# Substitutions in a minibinder against an NADP-dependent oxidoreductase domain-containing protein

Target sequence: MKYRVLGKTGVKVSEVGFGAWAIGGNAHGNSYGPTDDKSSLEAVKKALDLGCTFFDTADAYGHGHSEEILGKALAGRRDEVVIATKVGGDFYHGAPRMNFTLEYILFALQKSLDRLQTDHVDLYQLHNPPSHLIKNPRIFQFLDDLKKTKKIHHYGISIHDPAEGILAMKSGRPSTIQVVYNILRQEAKNELFGLAKANKVAIIAREPLANGFLTGKHKPEETFPEGDIRHNFPRKYIAGMAQAAEKLRFLEHRGRTLAQAAIRFALDNPDVSTTIPGAKTPEQVQENLQASELPPLTGEDLMRIRHLRESSFE

Starting binder sequence: MRSHFENPEEAIEALKQDASPRKRRTLEKLLKDEEYSRALRKALKKALPQGADALRDILYMFVDMIEFVQ

Modelled complex:
């Protein structure tokens, strides 16, 4: 396992982290299908044994369930890891809602610390905040004050649009920006990565496997069960993603899997501090983390990816 | 900010005003595609009880999907 610096924090992290969205379960929707808690615990422990030190979760993932699994699995080894969680998905007050009030953030942080079985998190992230909140420096000033309690060591932001990351760097001083970056979704590198590097802000590349399609195991006619986030994806999108993965099979040569090549793509960008593929089983963890030991994608691999992207993977 | 919406159209309009100009333009393009707009409205209708955060996540996910196929 190789390690990178998490921007201006100076914290070293494994370049392949653990995306704990996959272990949140499907009891509350927004999941990748059902999970088994024993398998999830084994997956987290396997990741730690293989040198993974970066664990990304959120309180919204299974309404605290992902955090509880991490808390159990990492008990007695808290000083070996960097725990990142998120706030903003209020599931405590009836129907789930967005809540970024300062009082709510204090409440939710303590609940996250209780589930994680720790007195601090290394990284506390605003989870998909609205643009009007990001424009207001008061939320970032509050997070700076919250760092003084030592209950959070650093703060960051998880975003959908790269422009939101640029805005966050204008309005505040986030240590990290988490954004989608993979073979099929590369727009974050166009402007955000350069500005983040100039400001010593770490990039966390989420979804290197593109909702699992870059494993190559899904067919164009694939269906997903109720409770899986992919259940409601348009048929054209599922077919397009599965077909794009088939056209990327040339990356499977030299004993690497398509999933490992997809993870390498994120890692081969030096502006990425860590990428966070999900896993439900120890076997998936081993496959994902082994990508750190593989050589970079070749110039030919990258040229073929670029040509396919220019044709929209048609 | 509203915690809940009564129908997908209320959610689309409210969340569109918060989106960046690029995301707003892409959403408008998505709403013209019959398959994507139908799938979006179905997903939003199912998620209405979950509140604005869930609807925002679904909306941005669909915006990202339409950008991929175009």
């Amino acid at each position: 396992m190789k390690y990178r610096v998490l921007g201006k924090t100076g914290v070293k992290v494994s370049e392949v982290g653990f995306g704990a969205w996959a272990i949140g379960g499907n009891a509350h929707g927004n999941s990748y299908g059902p999970t088994d808690d024993k398998s999830s615990l084994e997956a987290v422990k396997k990741a730690l044994d293989l040198g993974c030190t970066f664990f990304d979760t959120a309180d919204a993932y299974g309404h605290g369930h992902s955090e509880e699994i991490l808390g159990k699995a990492l008990a007695g080894r808290r000083d070996e890891v960097v725990i990142a969680t998120k706030v903003g998905g209020d599931f405590y007050h009836g129907a789930p809602r967005m809540n970024f009030t300062l009082e709510y953030i204090l409440f939710a942080l303590q609940k996250s610390l209780d589930r994680l079985q720790t007195d601090h998190v290394d990284l506390y992230q605003l989870h998909n905040p609205p643009s009007h909140l990001i424009k207001n420096p008061r939320i970032f000033q509050f997070l700076d004050d919250l760092k003084k309690t030592k209950k959070i060591h650093h703060y960051g932001i998880s975003i959908h649009d790269p422009a939101e990351g640029i805005l966050a760097m204008k309005s505040g001083r986030p240590s990290t920006i988490q954004v989608v970056y993979n073979i099929l979704r590369q727009e974050a590198k166009n402007e955000l990565f350069g500005l983040a590097k100039a400001n010593k802000v770490a990039i966390i590349a989420r979804e290197p496997l593109a909702n699992g399609f870059l494993t190559g195991k899904h067919k164009p006619e694939e269906t997903f069960p109720e409770g899986d986030i992919r259940h409601n994806f348009p048929r054209k999108y599922i077919a397009g993603m599965a077909q794009a993965a088939e056209k990327l099979r040339f990356l499977e040569h030299r004993g690497r899997t398509l999933a490992q090549a997809a993870i390498r793509f994120a890692l081969d960008n030096p502006d990425v501090s860590t990428t966070i593929p999900g896993a439900k089983t120890p076997e998936q963890v081993q496959e994902n983390l082994q990508a750190s030991e593989l050589p970079p994608l070749t110039g030919e691999d990258l040229m073929r990816i670029r040509h396919l992207r220019e044709s929209s993977f048609e | 900010m509203r915690s809940h919406f009564e129908n997908p159209e209320e959610a689309i309009e409210a969340l569109k005003q918060d989106a960046s100009p690029r995301k707003r333009r892409t959403l408008e393009k998505l709403l013209k595609d019959e398959e994507y707009s139908r799938a979006l409205r179905k997903a939003l209708k199912k998620a209405l009880p979950q509140g604005a955060d869930a609807l925002r996540d679904i909306l941005y996910m669909f915006v990202d999907m339409i950008e991929f196929v175009q």

The target was an NADP-dependent oxidoreductase domain-containing protein, and the binder was a 70-residue miniprotein. All structures and binding outcomes described here came from computation, and none was measured.

The site consisted mostly of loops and helices. On one side lay target Met98 and the stretch from His127 to His132. In the middle, target His160 sat among the charged Asp161, Glu164, Arg185 and Glu187. On the other side, target Ile229, Phe233, Pro234, Tyr237 and Met241 formed a largely hydrophobic patch. The binder's fourth helix spanned these regions, while its third helix ran past target Asn232, Pro234 and Lys236.

Each trial was compared with the parent sequence, meaning the best design up to that point.

## The fourth helix and its neighbouring loops

Trial 1 introduced p.Tyr60Thr/p.Met65Tyr, and predicted binding was reduced. In the starting binder, Tyr60 rested against target His160, and Met65 lay among target Phe233, Pro234 and Tyr237. The variant could not be placed reliably on the target, so its contacts were unknown. Losing a ring at position 60 or replacing a flexible side chain with a bulky one at 65 could each have disturbed the fit. The starting design remained the parent sequence.

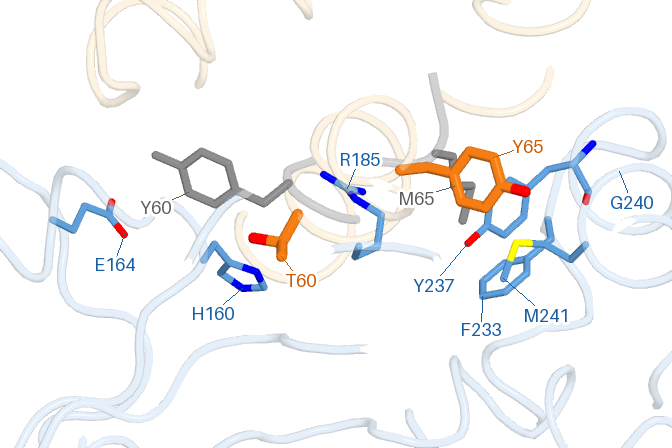
Binder p.Tyr60Thr/p.Met65Tyr, overlaid on the earlier pose near target His160, Phe233 and Tyr237, with old side chains in gray, new ones in orange and target residues in blue. These views use one predicted model apiece and draw its polar contacts as dashes; the text follows the consensus of the predictions, so the two can differ.

In trial 2, p.Asp53Val came out far ahead in the prediction. The aspartate, on the binder's fourth helix, had touched only target Met98, whereas valine reached Gly89 and His127 as well. Binder Ser3 also gained a backbone hydrogen bond with target Met98, and binder Asp18 settled against target Ser131, although near the like charge of Glu164. A carboxylate is costly to strip of water without a polar partner, so a nonpolar side chain probably suited this spot better. The variant became the parent sequence.

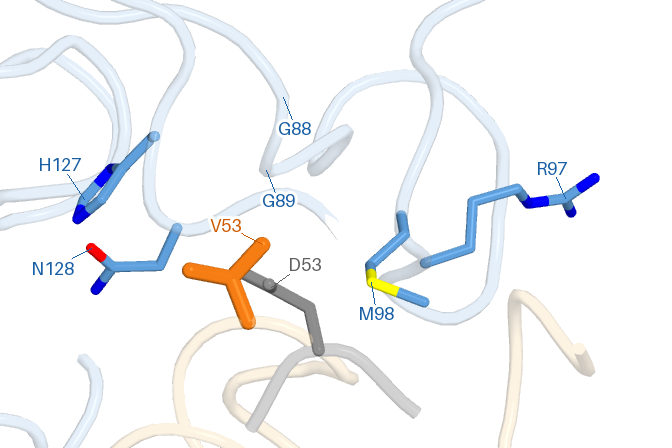
Binder p.Asp53Val among target Gly88, Gly89, Met98, His127 and Asn128.

Trial 3 combined p.Ser3Asp/p.Gln50Pro and came out behind in the prediction. Binder Ser3 had shared a backbone hydrogen bond with target Met98, but Asp3 only grazed Arg97 and Met98. Binder Gln50, at the end of the third helix, had lain against target Gly29 and Asn30 and hydrogen-bonded to the Asn30 backbone; proline made just a faint contact with target Ala95. Proline cannot donate a hydrogen bond and often distorts helices, which may have contributed. The pair was not kept.

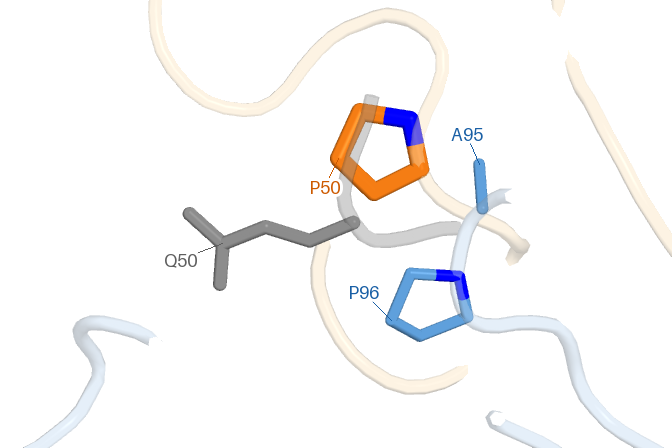
Binder p.Gln50Pro near target Ala95 and Pro96, with the old binder overlaid on the new pose.

With p.Ser20Arg/p.Ala52Ile in trial 4, predicted binding was greatly reduced. Ser20, in a binder loop, had hydrogen-bonded to target Asp161, while the much longer arginine lay against target Ala163 instead. On the fourth helix, Ile52 touched target Met98 as alanine had. Binder Gly51 and Arg56 gained hydrogen bonds to the target backbone, but Met1 lost target Met98 and Asp18 lost target Ser131. Either larger side chain might have displaced the binder's N-terminal region, and both were dropped.

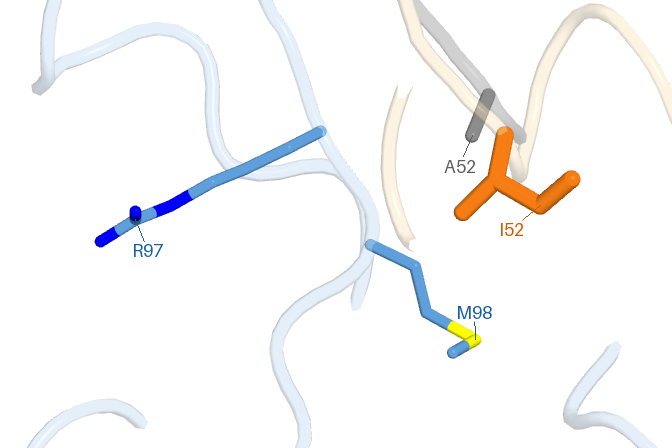
Binder p.Ala52Ile beside target Arg97 and Met98.

## The Pro234 patch and the charged middle of the site

Trial 5 tested p.Tyr36Met, which improved predicted binding. On the binder's third helix, tyrosine had contacted target Pro234, Lys236 and Tyr237, and methionine kept only the first two. Binder Glu35 lost its contact with target Pro234 and its salt bridge to Lys236, and binder Val53 lost target His127. These losses did not explain the gain, although a slimmer, flexible side chain may have fitted more easily beside the proline ring. Met36 joined Val53 in the parent sequence.

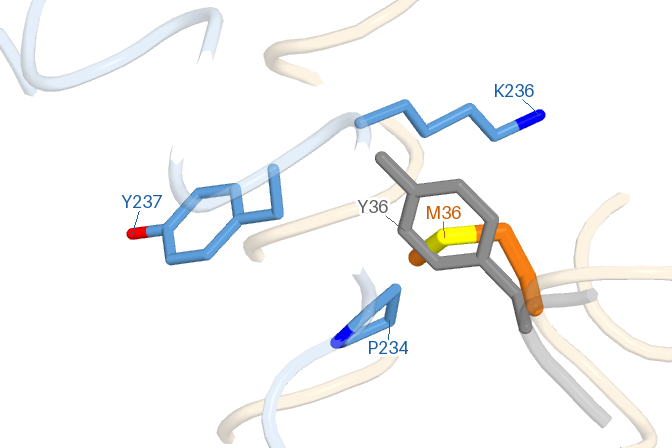
Binder p.Tyr36Met with target Pro234, Lys236 and Tyr237.

The pair in trial 6, p.Lys23Thr/p.Ala39Leu, was expected to hurt binding severely. Lys23, on the binder's second helix, had lain against target Asp161 and formed a salt bridge with Glu187, despite the nearby positive charge of Arg185. The short, neutral threonine hydrogen-bonded to Asp161 but gave up the bridge. Leu39, on the third helix, met target Pro234 as alanine had. Salt bridges from binder Arg22 to target Glu187 and from binder Asp33 to target Lys236 also disappeared. Lost charge pairing and crowding by leucine were both plausible causes, and the parent sequence stayed.

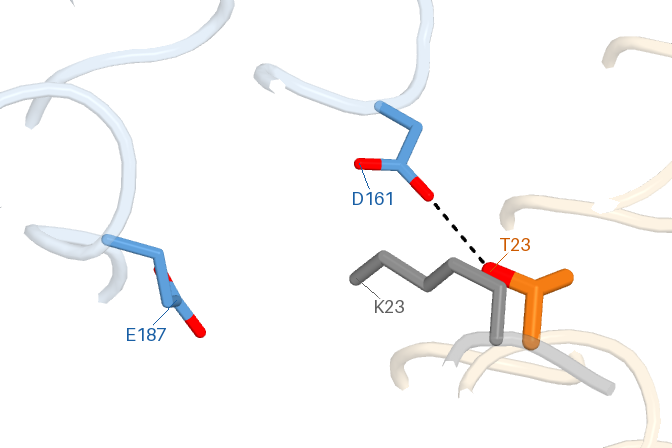
Binder p.Lys23Thr near target Asp161 and Glu187.

In trial 7, p.Tyr60Phe came out far behind in the prediction. Phenylalanine still rested against target His160, but binder Ser3 lost its backbone bond with target Met98, and binder Asp18 lost contacts with target Ser131 and His132. Only a hydroxyl had been removed, which suggested that a polar tip on the ring mattered in this charged region. No hydrogen bond had been identified for that hydroxyl, however, so the mechanism remained uncertain. Tyr60 was retained.

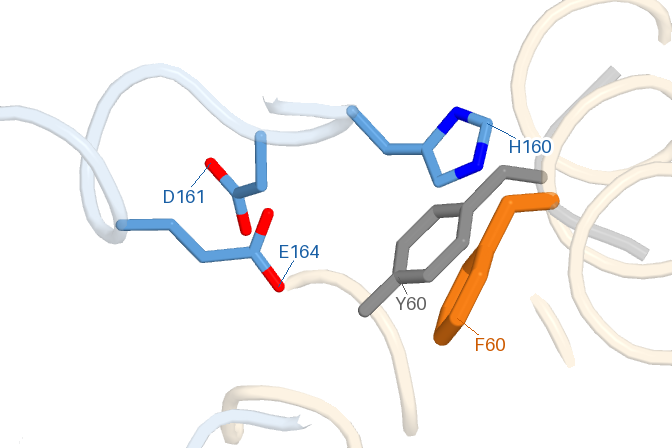
Binder p.Tyr60Phe with target His160, Asp161 and Glu164.

## Polar contacts around the interface

Trial 8 paired p.Ser3Asp/p.Asp64Gly and left predicted binding essentially unchanged. In the binder's N-terminal loop, Asp3 gained a salt bridge with target Arg97 but lacked serine's backbone bond with Met98. On the fourth helix, Asp64 had held target Arg185 through a salt bridge and a backbone hydrogen bond, whereas glycine hardly reached it. Binder Phe68 picked up target Leu184. The changes might have cancelled, or each might have mattered little. The parent sequence was kept.

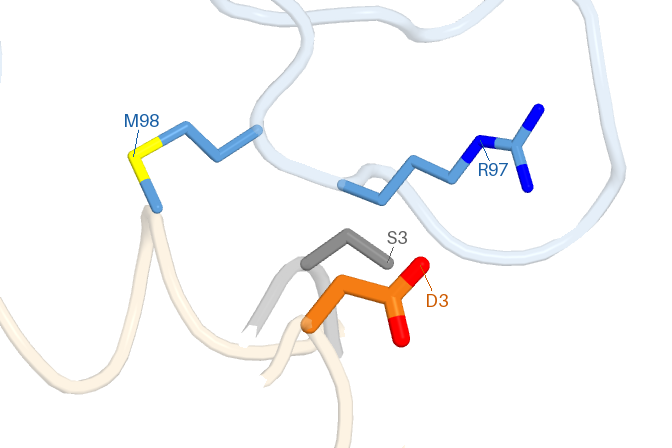
Binder p.Ser3Asp beside target Arg97 and Met98.

In trial 9, p.Lys46Thr came out about level in the prediction. Lys46, on the binder's third helix, had formed a salt bridge with target Glu226, while threonine merely brushed target Asn232. The bridge from binder Arg22 to target Glu187 was lost too. Neither pairing seemed essential, perhaps because water competes well for charged groups. The substitution was not adopted.

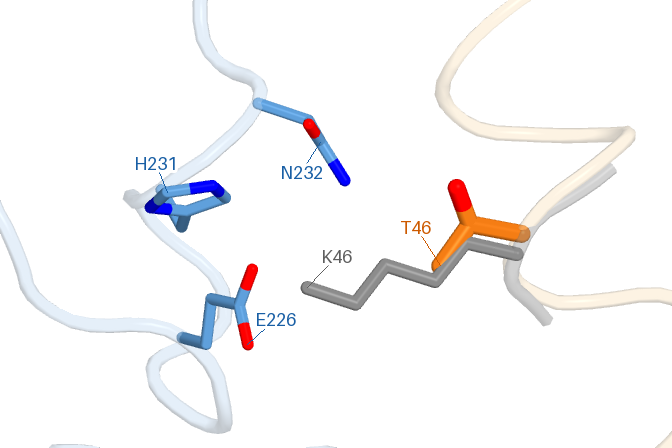
Binder p.Lys46Thr near target Glu226, His231 and Asn232.

Trial 10 tested p.Ser3Asp alone, with no appreciable change in predicted binding. This time binder Asp3 kept the backbone bond with target Met98 and added the salt bridge to Arg97, apparently without benefit, so Ser3 stayed. Set beside trial 8, this implied that p.Asp64Gly was also close to neutral. It also pointed toward p.Gln50Pro as the liability in trial 3, although the parent sequence had differed then.

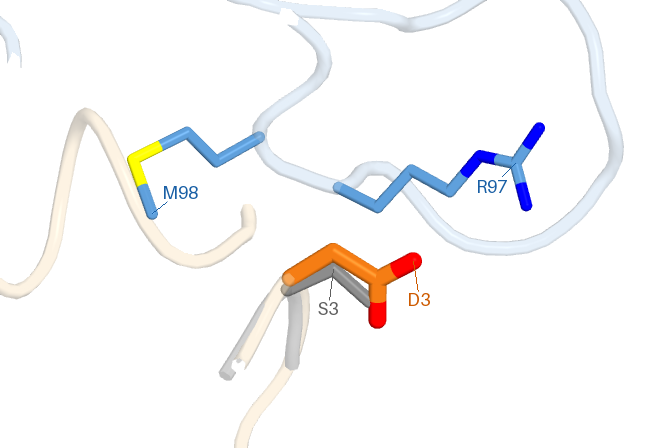
Binder p.Ser3Asp with target Arg97 and Met98.

The substitution p.Asp18His, in trial 11, sharply reduced predicted binding. Asp18, on the binder's first helix, had nestled against target Pro130 and Ser131 and hydrogen-bonded to the backbone of Ser131 and His132. Histidine scarcely touched that segment. Binder Arg22 and Lys23 also lost their bridges to target Glu187, and new contacts elsewhere did not compensate. Aspartate is well suited to accepting bonds from free backbone amides at the start of a helix, and this probably outweighed its repulsion from target Glu164. Asp18 was retained.

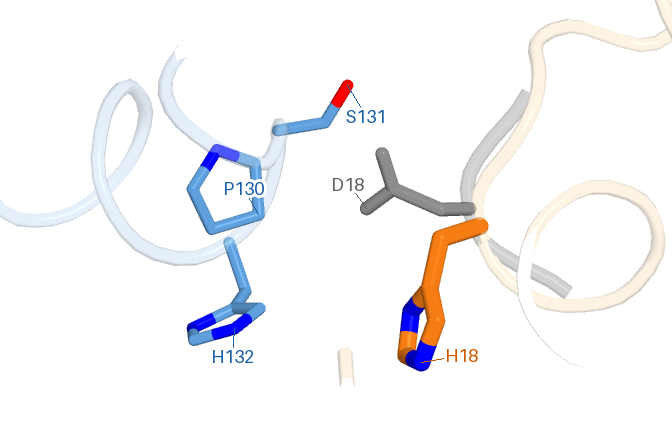
Binder p.Asp18His beside target Pro130, Ser131 and His132.

## Along the binder's third and fourth helices

Trial 12 introduced p.Ser3Ala/p.Gly51Tyr, a pair expected to hurt binding. Binder Ala3 preserved the backbone bond with target Met98 but lost serine's contact with Arg97. Gly51, in the loop joining the third and fourth helices, had lightly touched target Pro96 and Arg97; tyrosine reached target Ala60 instead. Binder Met1 gained a backbone bond with target Phe100, while binder Arg2 approached the like charge of target Arg97. That repulsion, or the loss of glycine's flexibility in a turn, could have been responsible. Neither substitution was kept.

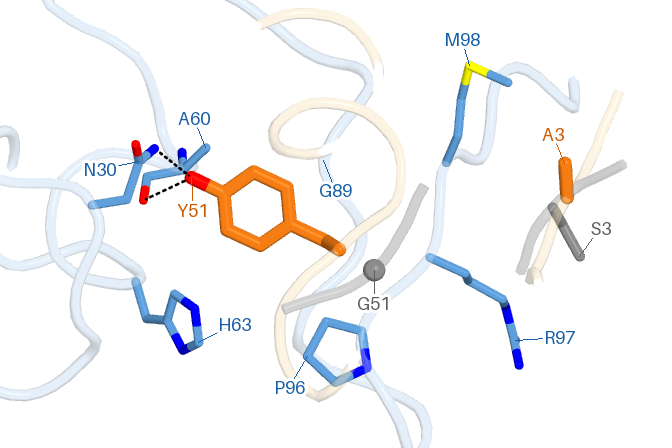
Binder p.Ser3Ala/p.Gly51Tyr among target Ala60, Pro96, Arg97 and Met98.

In trial 13, p.Tyr60Met/p.Phe68Ile fell far behind the parent sequence in the prediction. Binder Met60 still touched target His160, but lacked the tyrosine hydroxyl implicated in trial 7. Binder Phe68 had covered target Tyr237, Gly240 and Met241, whereas isoleucine left that patch for target Arg185. Binder Arg56 also lost target Pro130 while gaining a bond to the Asn128 backbone. Either lost aromatic side chain could have been costly, and the pair was discarded.

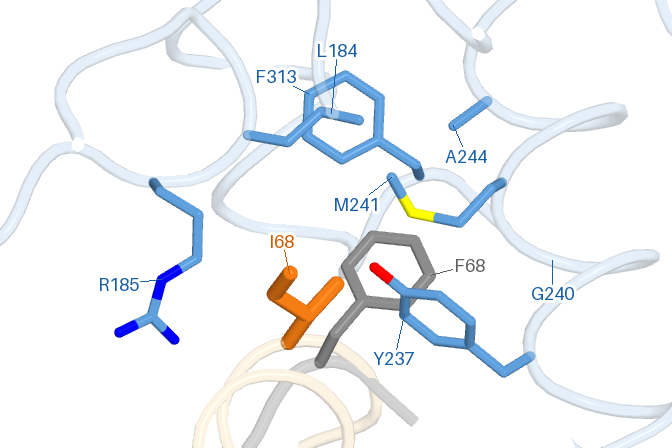
Binder p.Phe68Ile with target Arg185, Tyr237, Gly240 and Met241.

Trial 14 combined p.Gln50Phe/p.Met65Gln, and predicted binding was much reduced. In the parent sequence, Gln50 only skimmed target His28, Gly29, Asn30 and Pro96, while Met65 lay against target Phe233, Pro234 and Tyr237. No dependable placement emerged for the variant, as in trial 1, which had also replaced Met65. A polar amide plausibly suited the hydrophobic patch poorly, but a second substitution clouded both trials. The parent sequence stood.

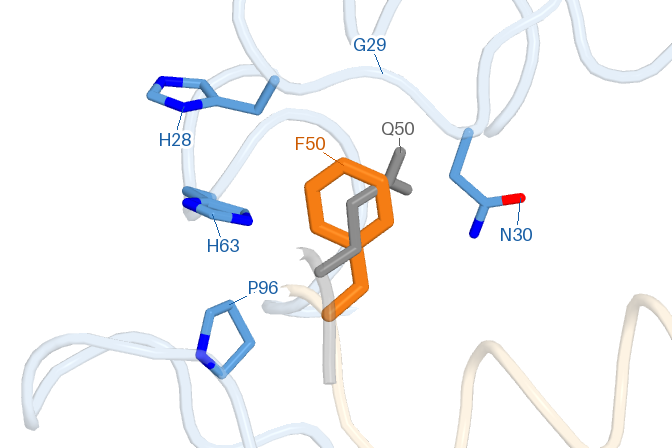
Binder p.Gln50Phe near target His28, Gly29, Asn30 and Pro96.

With p.Ala39Glu in trial 15, predicted binding stayed about the same. Glutamate touched target Pro234 as alanine had, binder Glu35 regained its bridge to target Lys236, and binder Asp64 came near the like charge of target Glu187. Position 39 evidently had room for a longer side chain. That made p.Lys23Thr the likelier problem in trial 6, without clearing the branched leucine. Ala39 was retained.

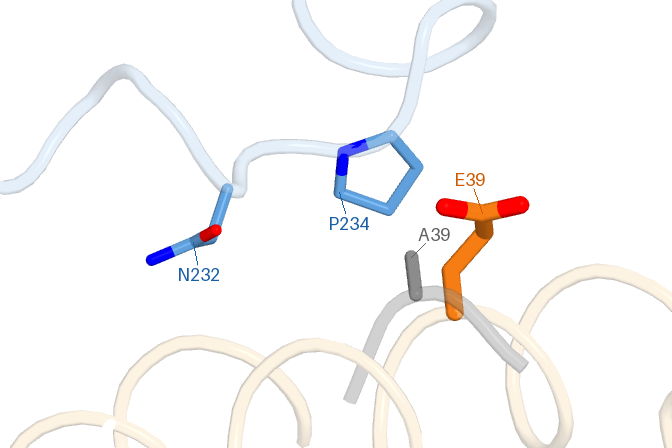
Binder p.Ala39Glu beside target Asn232 and Pro234.

Trial 16 paired p.Val53Leu/p.Asp64Gly and came out ahead in the prediction. Binder Val53 had contacted target Gly89 and Met98, while the longer leucine reached Gly88, Met98, His127 and Asn128. Binder Gly64 again gave up the aspartate's hold on target Arg185. Binder Gly51 gained a backbone bond with target Pro96, and binder Glu35 returned to target Pro234. Because p.Asp64Gly had appeared neutral earlier, fuller packing by leucine was the likelier explanation, though neither substitution was tested alone. Both were carried forward.

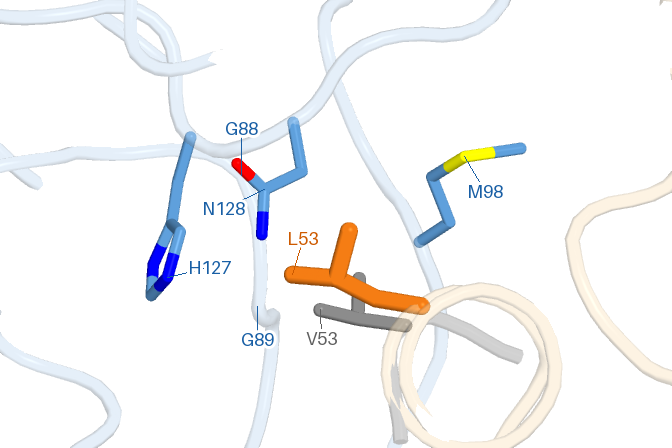
Binder p.Val53Leu among target Gly88, Gly89, Met98, His127 and Asn128.

## The whole interface

The best design overall came from trial 16. It carried p.Tyr36Met/p.Asp53Leu/p.Asp64Gly relative to the start and came out far ahead of it in the prediction, with a confidently modelled interface.

Final binder sequence: MRSHFENPEEAIEALKQDASPRKRRTLEKLLKDEEMSRALRKALKKALPQGALALRDILYMFVGMIEFVQ

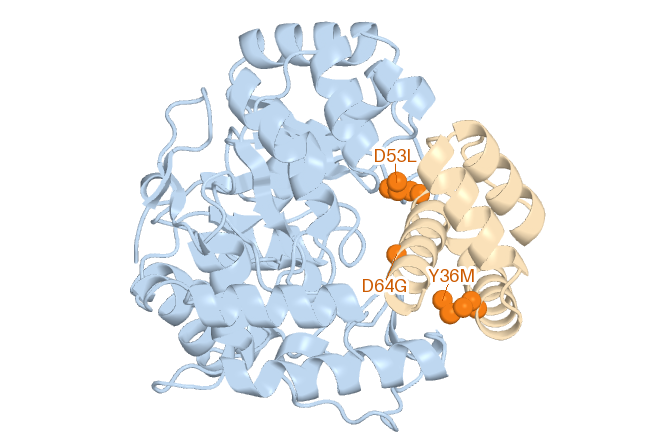
The whole final complex, with the target in pale blue, the binder in pale orange and the side chains that differ from the start as orange spheres.

The predictions favored an aliphatic side chain at binder position 53, facing target Met98 and His127: valine far more than aspartate, and probably leucine more still. They preferred methionine to tyrosine at position 36, beside target Pro234. They also favored keeping binder Met65 and Phe68 on the hydrophobic patch around target Tyr237, although that evidence came only from paired substitutions.

Among polar residues, the predictions strongly favored binder Tyr60, with its hydroxyl, against target His160, and binder Asp18 at the backbone of target Ser131 and His132. Paired trials gave weaker support to binder Ser20 and Lys23 facing target Asp161 and Glu187. Salt bridges from binder positions 3, 46 and 64 seemed to matter little, and position 39 accepted alanine or glutamate.

The clearest things to avoid, as modelled, were a carboxylate at binder position 53 and the tested replacements of Asp18 and Tyr60. With less certainty, the predictions also disfavored proline at position 50 and a bulky residue in place of Gly51, where the binder turned into its fourth helix.